Target, the bacterial RNA-binding protein KhpA: MKKLALLLVQTIVSHPEDVSVSEEISQDGLISLRLKVNPEDMGEVIGKSGKIIKAVRSLVKTSALKNGKHITLDLVDNNLT

Starting antibody Fv: VH: QVQLQESGPGLVQPSQSLSITCTVSGFSLTHYIMHWVRQSPGKGLEWLGVIYLRGNLDYNAAFISRLSISKDNSKSQVFFKMNSLQTNDTAIYFCVRANYTGLALEYWGQGTLVTVSA VL: DVLMTQTPLSLPVSLGDQASISCRSSQTVKFENYGDILEWYLQKPGQSPKLLIYKASNRQSGVPDRFSGSGSGTDFTLKISRVEAADLGVYYCFQMLHSPYTFGGGTKLEIK

Predicted starting complex, target first:
């Protein structure tokens, strides 16, 4: 699921090389994905009422469910640089 | 230093098109998202649209049928076109640079007054 | 469209007073766990608006610490702890989550 989230976001942003996805798995088997993008891409990722990030999340969740997994995907706030 | 300057026609007759060029300096359009906003006595501040880094667009739905935004990164210019102007389109039109994340309107041009007079 | 309602419309103050301006949105402007996509702007007569606060509470570079933003979701406040002459003008809140992005109607800060 981490690779799918990475690929989908990389096709959308202006800085695909700066996209990263980290993964944590709880004892309940819940997978928590945390998405980082270049600060310059934050406005587009959140823009259009969040439609882009919501679409990515929906696809990743659907794919995870087909594999019997429960997943969340959250955008993280990056440090300013 | 960051500068944005709008250049527009001043006076436009009803039903005609408005074209405004925003010339920027002190930054690159490859790194900053650009917005258009207008201000009128009747409706105050109105957001019109945005052009993202790679040229993707979002328009205010109330204007989408008659609004076109584009840019030329190499010329440091952003272009605004609005068709079918009416008298209630009389306003000061601003080009605006977002901040580095694209989530606040950091630098505003001085604005250009456009008057639509019958 | 998200309606942004500012109160009061006019706020007369004496220099050195605290001022408090309210902004309420008809829908939440909080984006998930990221934060509120809400800004405050000051427009002085004959000038373009200037950014004061972004993400509801973060001061823009160069903005004095006597300006503070607070609130979450639909209810936001801008406070000015000691009003100076340079602070007079019209204050606007703005949401940039729900397209079309929308401004409040403005609050004029003026001398009594």
């Amino acid at each position: 699921m981490k690779k799918l989230a990475l690929l989908l976001v990389q096709t959308i942003v202006s800085h695909p090389e700066d996209v990263s996805v980290s993964e944590e798995i709880s004892q309940d088997g819940l997978i928590s994905l945390r998405l980082k993008v270049n600060p310059e891409d934050m406005g587009e990722v959140i823009g259009k009422s969040g439609k882009i990030i919501k679409a990515v999340r929906s696809l990743v969740k659907t794919s995870a469910l087909k594999n019997g997994k429960h997943i969340t995907l959250d955008l993280v706030d990056n440090n300013l640089t | 230093q960051v500068q944005l300057q709008e250049s527009g026609p001043g006076l436009v007759q009803p039903s005609q098109s408005l074209s405004i060029t925003c010339t920027v300096s002190g930054f690159s359009l490859t790194h900053y998202i650009m917005h258009w906003v207008r201000q009128s006595p009747g409706k105050g501040l109105e957001w019109l649209g945005v052009i993202y880094l790679r040229g993707n667009l979002d328009y205010n739905a109330a204007f989408i049928s008659r609004l076109s935004i584009s840019k030329d990164n190499s010329k440091s210019q952003v272009f605004f076109k609005m068709n079918s102007l009416q008298t209630n389109d009389t306003a000061i039109y601003f080009c605006v640079r977002a901040n580095y994340t694209g989530l606040a309107l950091e630098y505003w041009g001085q604005g250009t007054l456009v008057t639509v007079s019958a | 469209d998200v309606l942004m309602t500012q109160t009061p419309l006019s706020l007369p103050v004496s220099l050195g007073d605290q001022a408090s301006i309210s902004c309420r949105s008809s829908q939440t402007v909080k984006f998930e766990n990221y934060g509120d996509i809400l800004e405050w702007y000051l427009q002085k007569p004959g000038q373009s608006p200037k950014l004061l606060i972004y993400k509801a509470s973060n001061r823009q570079s160069g903005v004095p610490d006597r300006f503070s933003g607070s609130g979450s979701g639909t209810d936001f406040t801008l406070k000015i702890s000691r009003v100076e002459a340079a602070d007079l003008g019209v204050y606007y809140c703005f949401q940039m989550l729900h397209s079309p992005y929308t401004f409040g109607g403005g609050t004029k800060l003026e001398i009594k």

Numbering is sequential along each chain. Antibody residues are marked VH or VL, and unmarked residues belong to KhpA. How each swap affects binding is inferred from a score given to a predicted interface, so structures and outcomes alike are computed, not measured.

The site centers on a helical stretch from Pro39 to Ile46 and the following loop, which holds Lys48 and Ser49. Initially, VH covers Ser14, Pro39, Glu40 and Glu44, while VL reaches Ile53, Arg57 and Asp77. Both chains touch Ile46 and Lys48. Each variant is built on and compared with the reference, the best design so far.

Swapping VH leucine 53 to proline, VH asparagine 56 to serine, VH threonine 101 to histidine and VL methionine 96 to glutamine is predicted to impair binding. VH Pro53 gives up leucine's packing on Ser14 and Glu40, and VH Ser56 keeps the hydrogen bond to Glu44 but not to Lys48. VH His101 only grazes Pro39 and loses the backbone bond to Gly43. VL position 96 makes no steady contact either way.

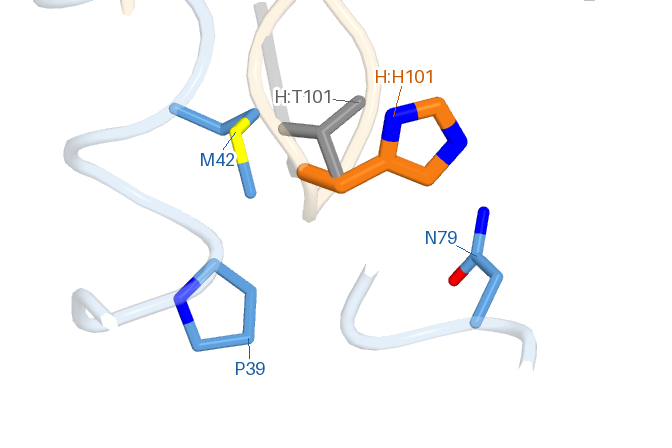
VH threonine 101 to histidine near Pro39, Met42 and Asn79, with the old side chain gray, the new one orange and target residues blue. Here and below, any dashes link polar atoms that lie close in one sampled model; the text counts only contacts that most of the models share.

With VL serine 99 to proline, computed binding goes up, and this becomes the reference. Proline trades a backbone hydrogen bond to Ser49 for packing on Lys48. VL Leu97 now packs against Ser49, VL His98 hydrogen-bonds to it and VL Ile37 meets Ile46, although several hydrogen bonds to Lys48 disappear. The rigid ring may hold CDR-L3 in a shape that suits the target loop.

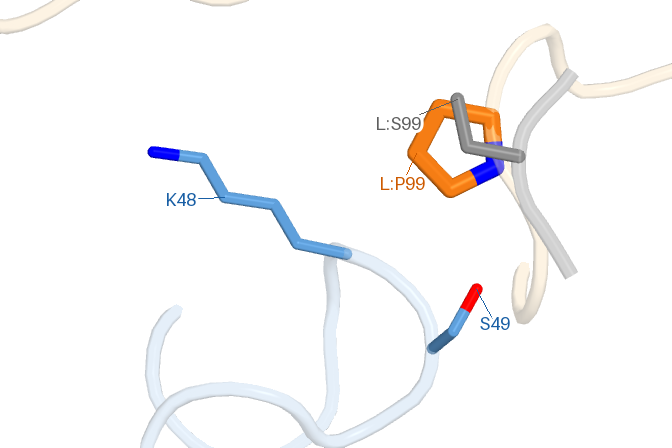
VL serine 99 to proline, beside Lys48 and Ser49.

The variant combining VH tyrosine 100 to arginine, VL phenylalanine 31 to valine, VL asparagine 33 to methionine and VL tyrosine 101 to histidine is predicted to bind better, and all four swaps carry forward. VH Arg100 still lies on Pro39 and adds a salt bridge to Glu40. VL Met33, where asparagine had no steady contact, packs on Ile53, Arg57 and Leu73 and pairs its backbone with that of Leu75 in a target strand. VL Val31 largely withdraws from Ile46 and Ile53, and VL His101 has no lasting partner. The pose shifts, letting VH Asp58 form a salt bridge with Lys48 while other CDR-H2 contacts lapse. No single swap can take the credit.

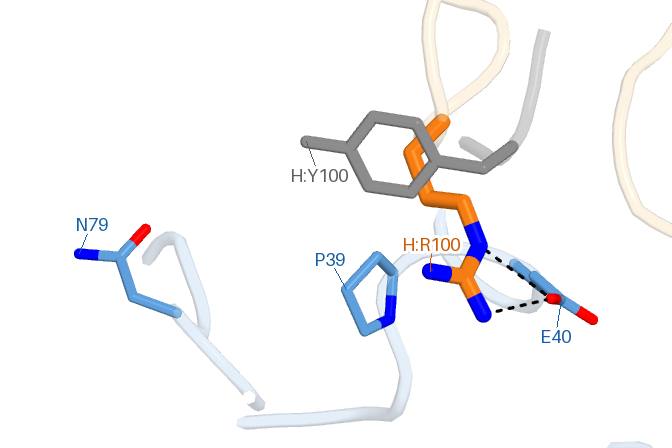
VH tyrosine 100 to arginine, with Pro39, Glu40 and Asn79.

Changing VH arginine 100 to lysine, VH threonine 101 to alanine, VH leucine 103 to isoleucine and VL tyrosine 34 to arginine sends computed binding sharply down. No reliable pose emerges, so new contacts cannot be read. The old residues covered Pro39, Met42, Ile46 and Leu75, a nonpolar surface that probably suits arginine less than VL Tyr34's ring.

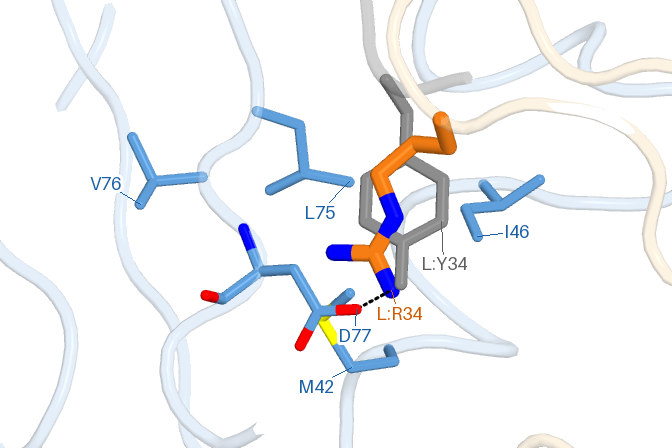
VL tyrosine 34 to arginine, with Met42, Ile46, Leu75 and Asp77.

VL tyrosine 54 to serine leaves predicted binding about level, and the reference stays. Neither side chain at this framework position steadily touches KhpA.

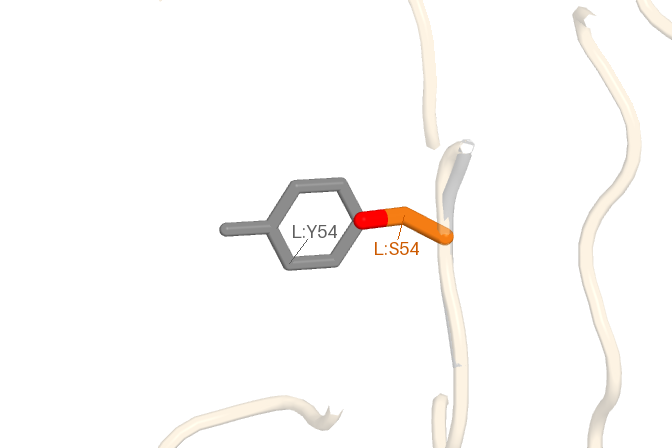
VL tyrosine 54 to serine, with no target residue close enough to draw.

A variant with VH arginine 54 to phenylalanine, VH aspartate 58 to glutamate, VH threonine 101 to asparagine and VH leucine 103 to glutamine is inferior by the score. VH Glu58 and VH Asn101 preserve the old contacts. VH Phe54, however, rests on Ser14 without arginine's hydrogen bond, and polar VH Gln103 merely skims Met42 and Ile46. Either loss could contribute.

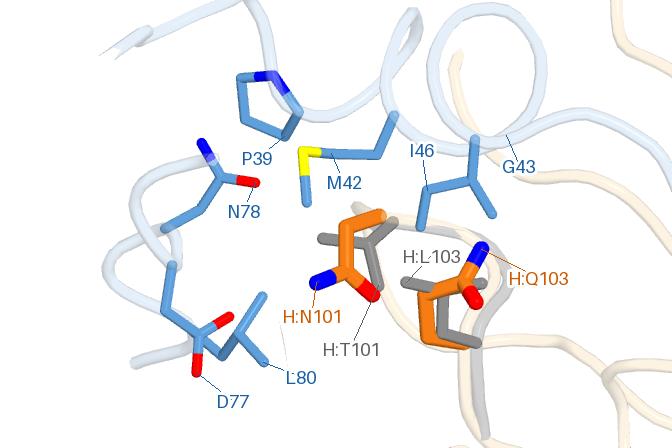
VH threonine 101 to asparagine and VH leucine 103 to glutamine, near Pro39, Met42, Gly43 and Ile46.

Together, VH arginine 100 to methionine, VL valine 31 to tryptophan, VL methionine 33 to lysine and VL lysine 55 to histidine are predicted to impair binding severely. The model finds no dependable placement. The swaps remove the positive charges that paired with Glu40 and Asp77, put one where methionine lay against Ile53 and Arg57, and add bulk near Ile46, all plausible costs.

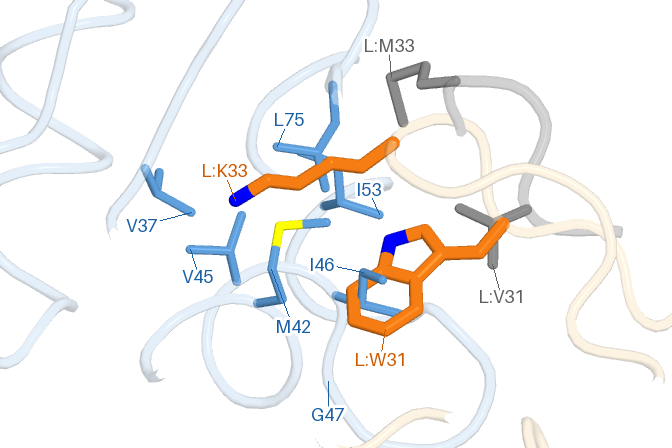
VL methionine 33 to lysine and VL valine 31 to tryptophan, laid onto the reference pose near Ile46, Ile53 and Leu75.

With VH leucine 103 to phenylalanine, VL tyrosine 34 to phenylalanine, VL lysine 55 to arginine and VL proline 99 to leucine, the Fv is predicted to bind far worse. Each new residue keeps its predecessor's partners, but VL Phe34 lacks the hydroxyl to bond with Asp77, and VL His98 stops packing on Ser49. These modest differences do not clearly explain so large a drop.

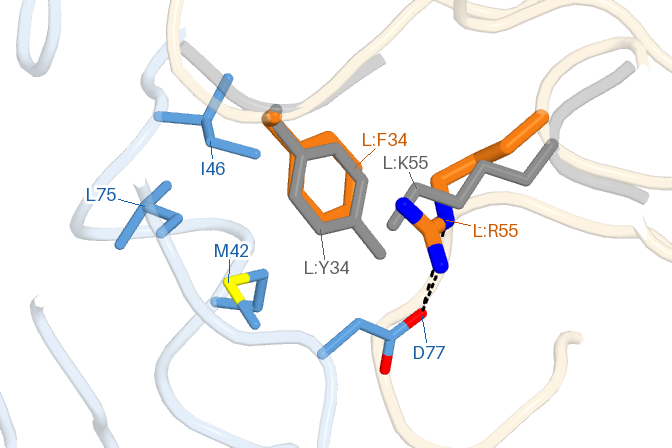
VL tyrosine 34 to phenylalanine and VL lysine 55 to arginine, with Met42, Ile46, Leu75 and Asp77.

VL leucine 38 to phenylalanine is superior by the score and joins the reference. Neither residue has a steady target contact, but VL Met33 now also packs on Lys54. The effect is presumably indirect, perhaps through better support of CDR-L1.

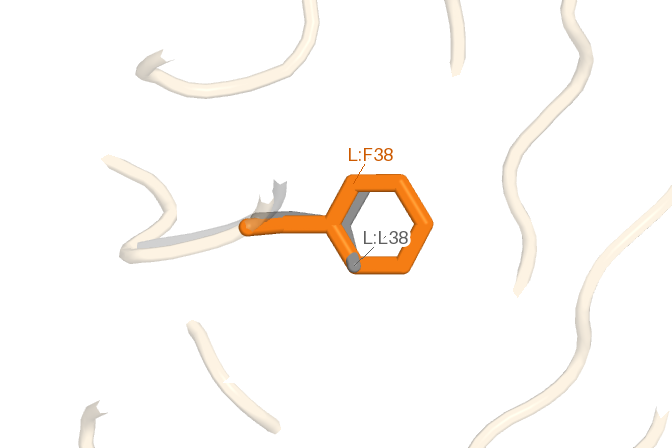
VL leucine 38 to phenylalanine, with no target residue within drawing range.

Computed binding goes far down with VH leucine 53 to phenylalanine, VH arginine 100 to asparagine, VL valine 31 to alanine and VL leucine 97 to tyrosine. Short, neutral VH Asn100 loses the Glu40 salt bridge, and VH His31 leaves Glu40 too. VL Ala31 remains marginal. VH Phe53 adds Asn38 and VL Tyr97 adds Ile46 and Gly50, yet these gains apparently do not compensate.

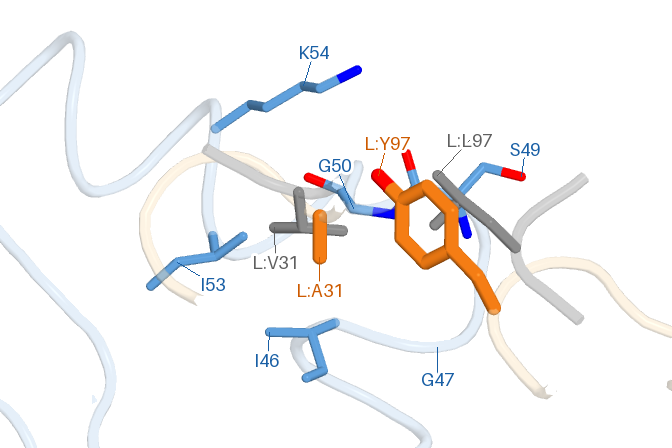
VL leucine 97 to tyrosine and VL valine 31 to alanine, near Ile46, Ser49, Gly50 and Ile53.

VL tyrosine 34 to aspartate is predicted to bind much worse. Tyrosine spanned Met42, Ile46 and Leu75 and hydrogen-bonded to Asp77. Aspartate abandons these for a salt bridge with Arg57, and VL Met33 comes off Ile53, Lys54 and Arg57. A charge pair seems a poor substitute for covering this nonpolar patch.

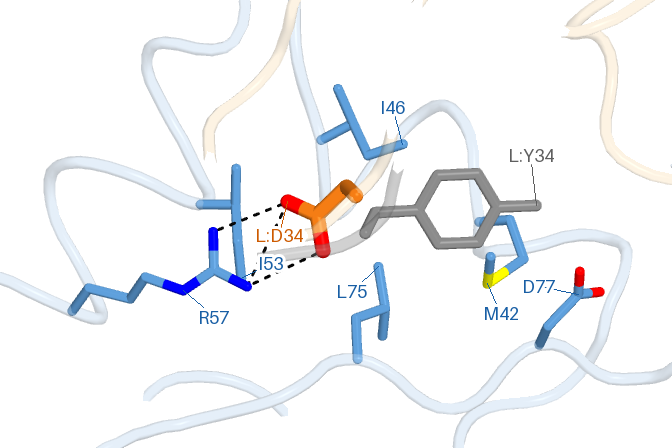
VL tyrosine 34 to aspartate, with Met42, Ile46, Arg57, Leu75 and Asp77.

For VH leucine 53 to arginine, the score is essentially unchanged, so leucine stays. Arginine still packs on Glu40 and adds a hydrogen bond to its backbone, but VH His31 lets go of the same residue. Gain and loss may cancel.

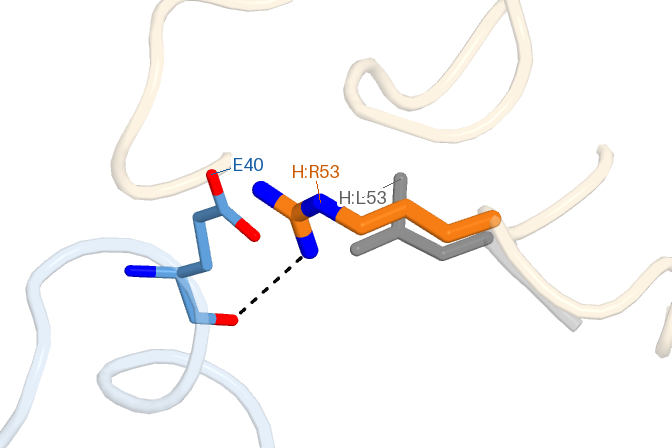
VH leucine 53 to arginine, beside Glu40.

Shortening VH leucine 103 to valine is predicted to impair binding greatly. Leucine packed on Ile46, which valine scarcely reaches. The VH Asp58 bridge to Lys48 and the VL Met33 contact with Leu73 also vanish, suggesting that this side chain helps seat both chains.

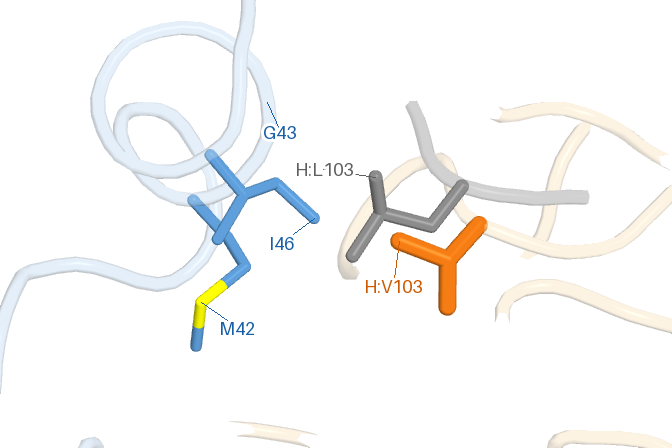
VH leucine 103 to valine, with Met42, Gly43 and Ile46.

The combination of VH aspartate 58 to lysine, VH threonine 101 to arginine, VH leucine 103 to phenylalanine and VL tyrosine 34 to arginine is far inferior by the score. Its pose is too uncertain to interpret. Likely problems are a like charge facing Lys48 and arginines replacing residues that packed on Met42.

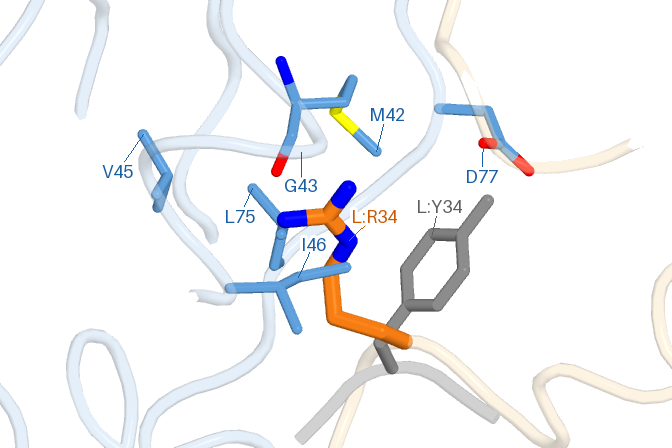
VL tyrosine 34 to arginine, placed on the reference pose near Met42, Ile46, Leu75 and Asp77.

On swapping VL tyrosine 34 to histidine, computed binding goes down steeply. The smaller, more polar ring touches the same patch but hydrogen-bonds to the Leu75 backbone instead of Asp77. VH gains contacts with Glu44, while VH Arg54 loses its bond to Ser14, VH Asp58 its bridge to Lys48 and VH Arg100 its packing on Pro39. Tyrosine's reach may help set the whole pose.

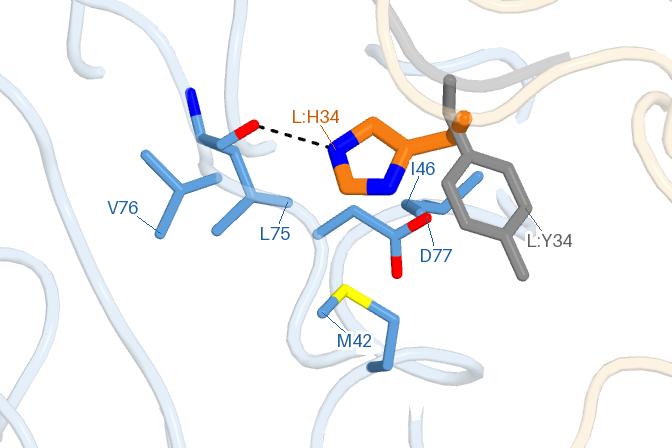
VL tyrosine 34 to histidine, with the old binder laid onto the new pose near Met42, Ile46, Leu75 and Asp77.

Returning VL valine 31 to phenylalanine is predicted to bind worse. The ring regains Ile46, Gly50 and Ile53, which valine hardly touches, but VH rearranges and loses the same contacts as with VL His34. Extra local packing appears to come at the expense of the wider fit.

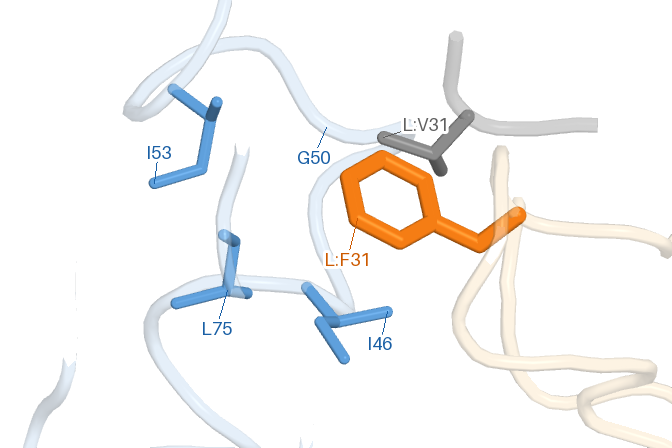
VL valine 31 to phenylalanine, with Ile46, Gly50, Ile53 and Leu75.

The best design carries VH Arg100 and VL Val31, Met33, Phe38, Pro99 and His101. It has a confidently modelled interface and is predicted to bind far better than the start.

Its sequence: VH: QVQLQESGPGLVQPSQSLSITCTVSGFSLTHYIMHWVRQSPGKGLEWLGVIYLRGNLDYNAAFISRLSISKDNSKSQVFFKMNSLQTNDTAIYFCVRANRTGLALEYWGQGTLVTVSA VL: DVLMTQTPLSLPVSLGDQASISCRSSQTVKVEMYGDIFEWYLQKPGQSPKLLIYKASNRQSGVPDRFSGSGSGTDFTLKISRVEAADLGVYYCFQMLHPPHTFGGGTKLEIK

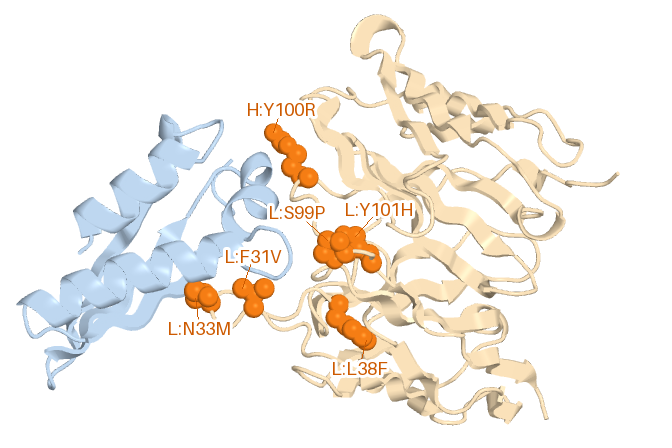
The final complex, with KhpA pale blue, the Fv pale orange and side chains that differ from the start as orange spheres.

The predictions favor a binder that covers Met42, Ile46 and Leu75 with well-fitted side chains: tyrosine at VL 34, offering both a ring and a hydroxyl for Asp77, and leucine at VH 103. Single swaps also support proline at VL 99, phenylalanine at VL 38 and valine over phenylalanine at VL 31. Evidence from combined swaps favors methionine at VL 33, along Ile53 and Leu73, and complementary charges around the edge: VH Arg100 for Glu40, VH Asp58 for Lys48 and VL Lys55 for Asp77. VH 53 and VL 54 tolerate the single swaps tried. The predictions argue against shortening the central side chains, putting charge on the nonpolar patch, or adding local contacts at the cost of those elsewhere.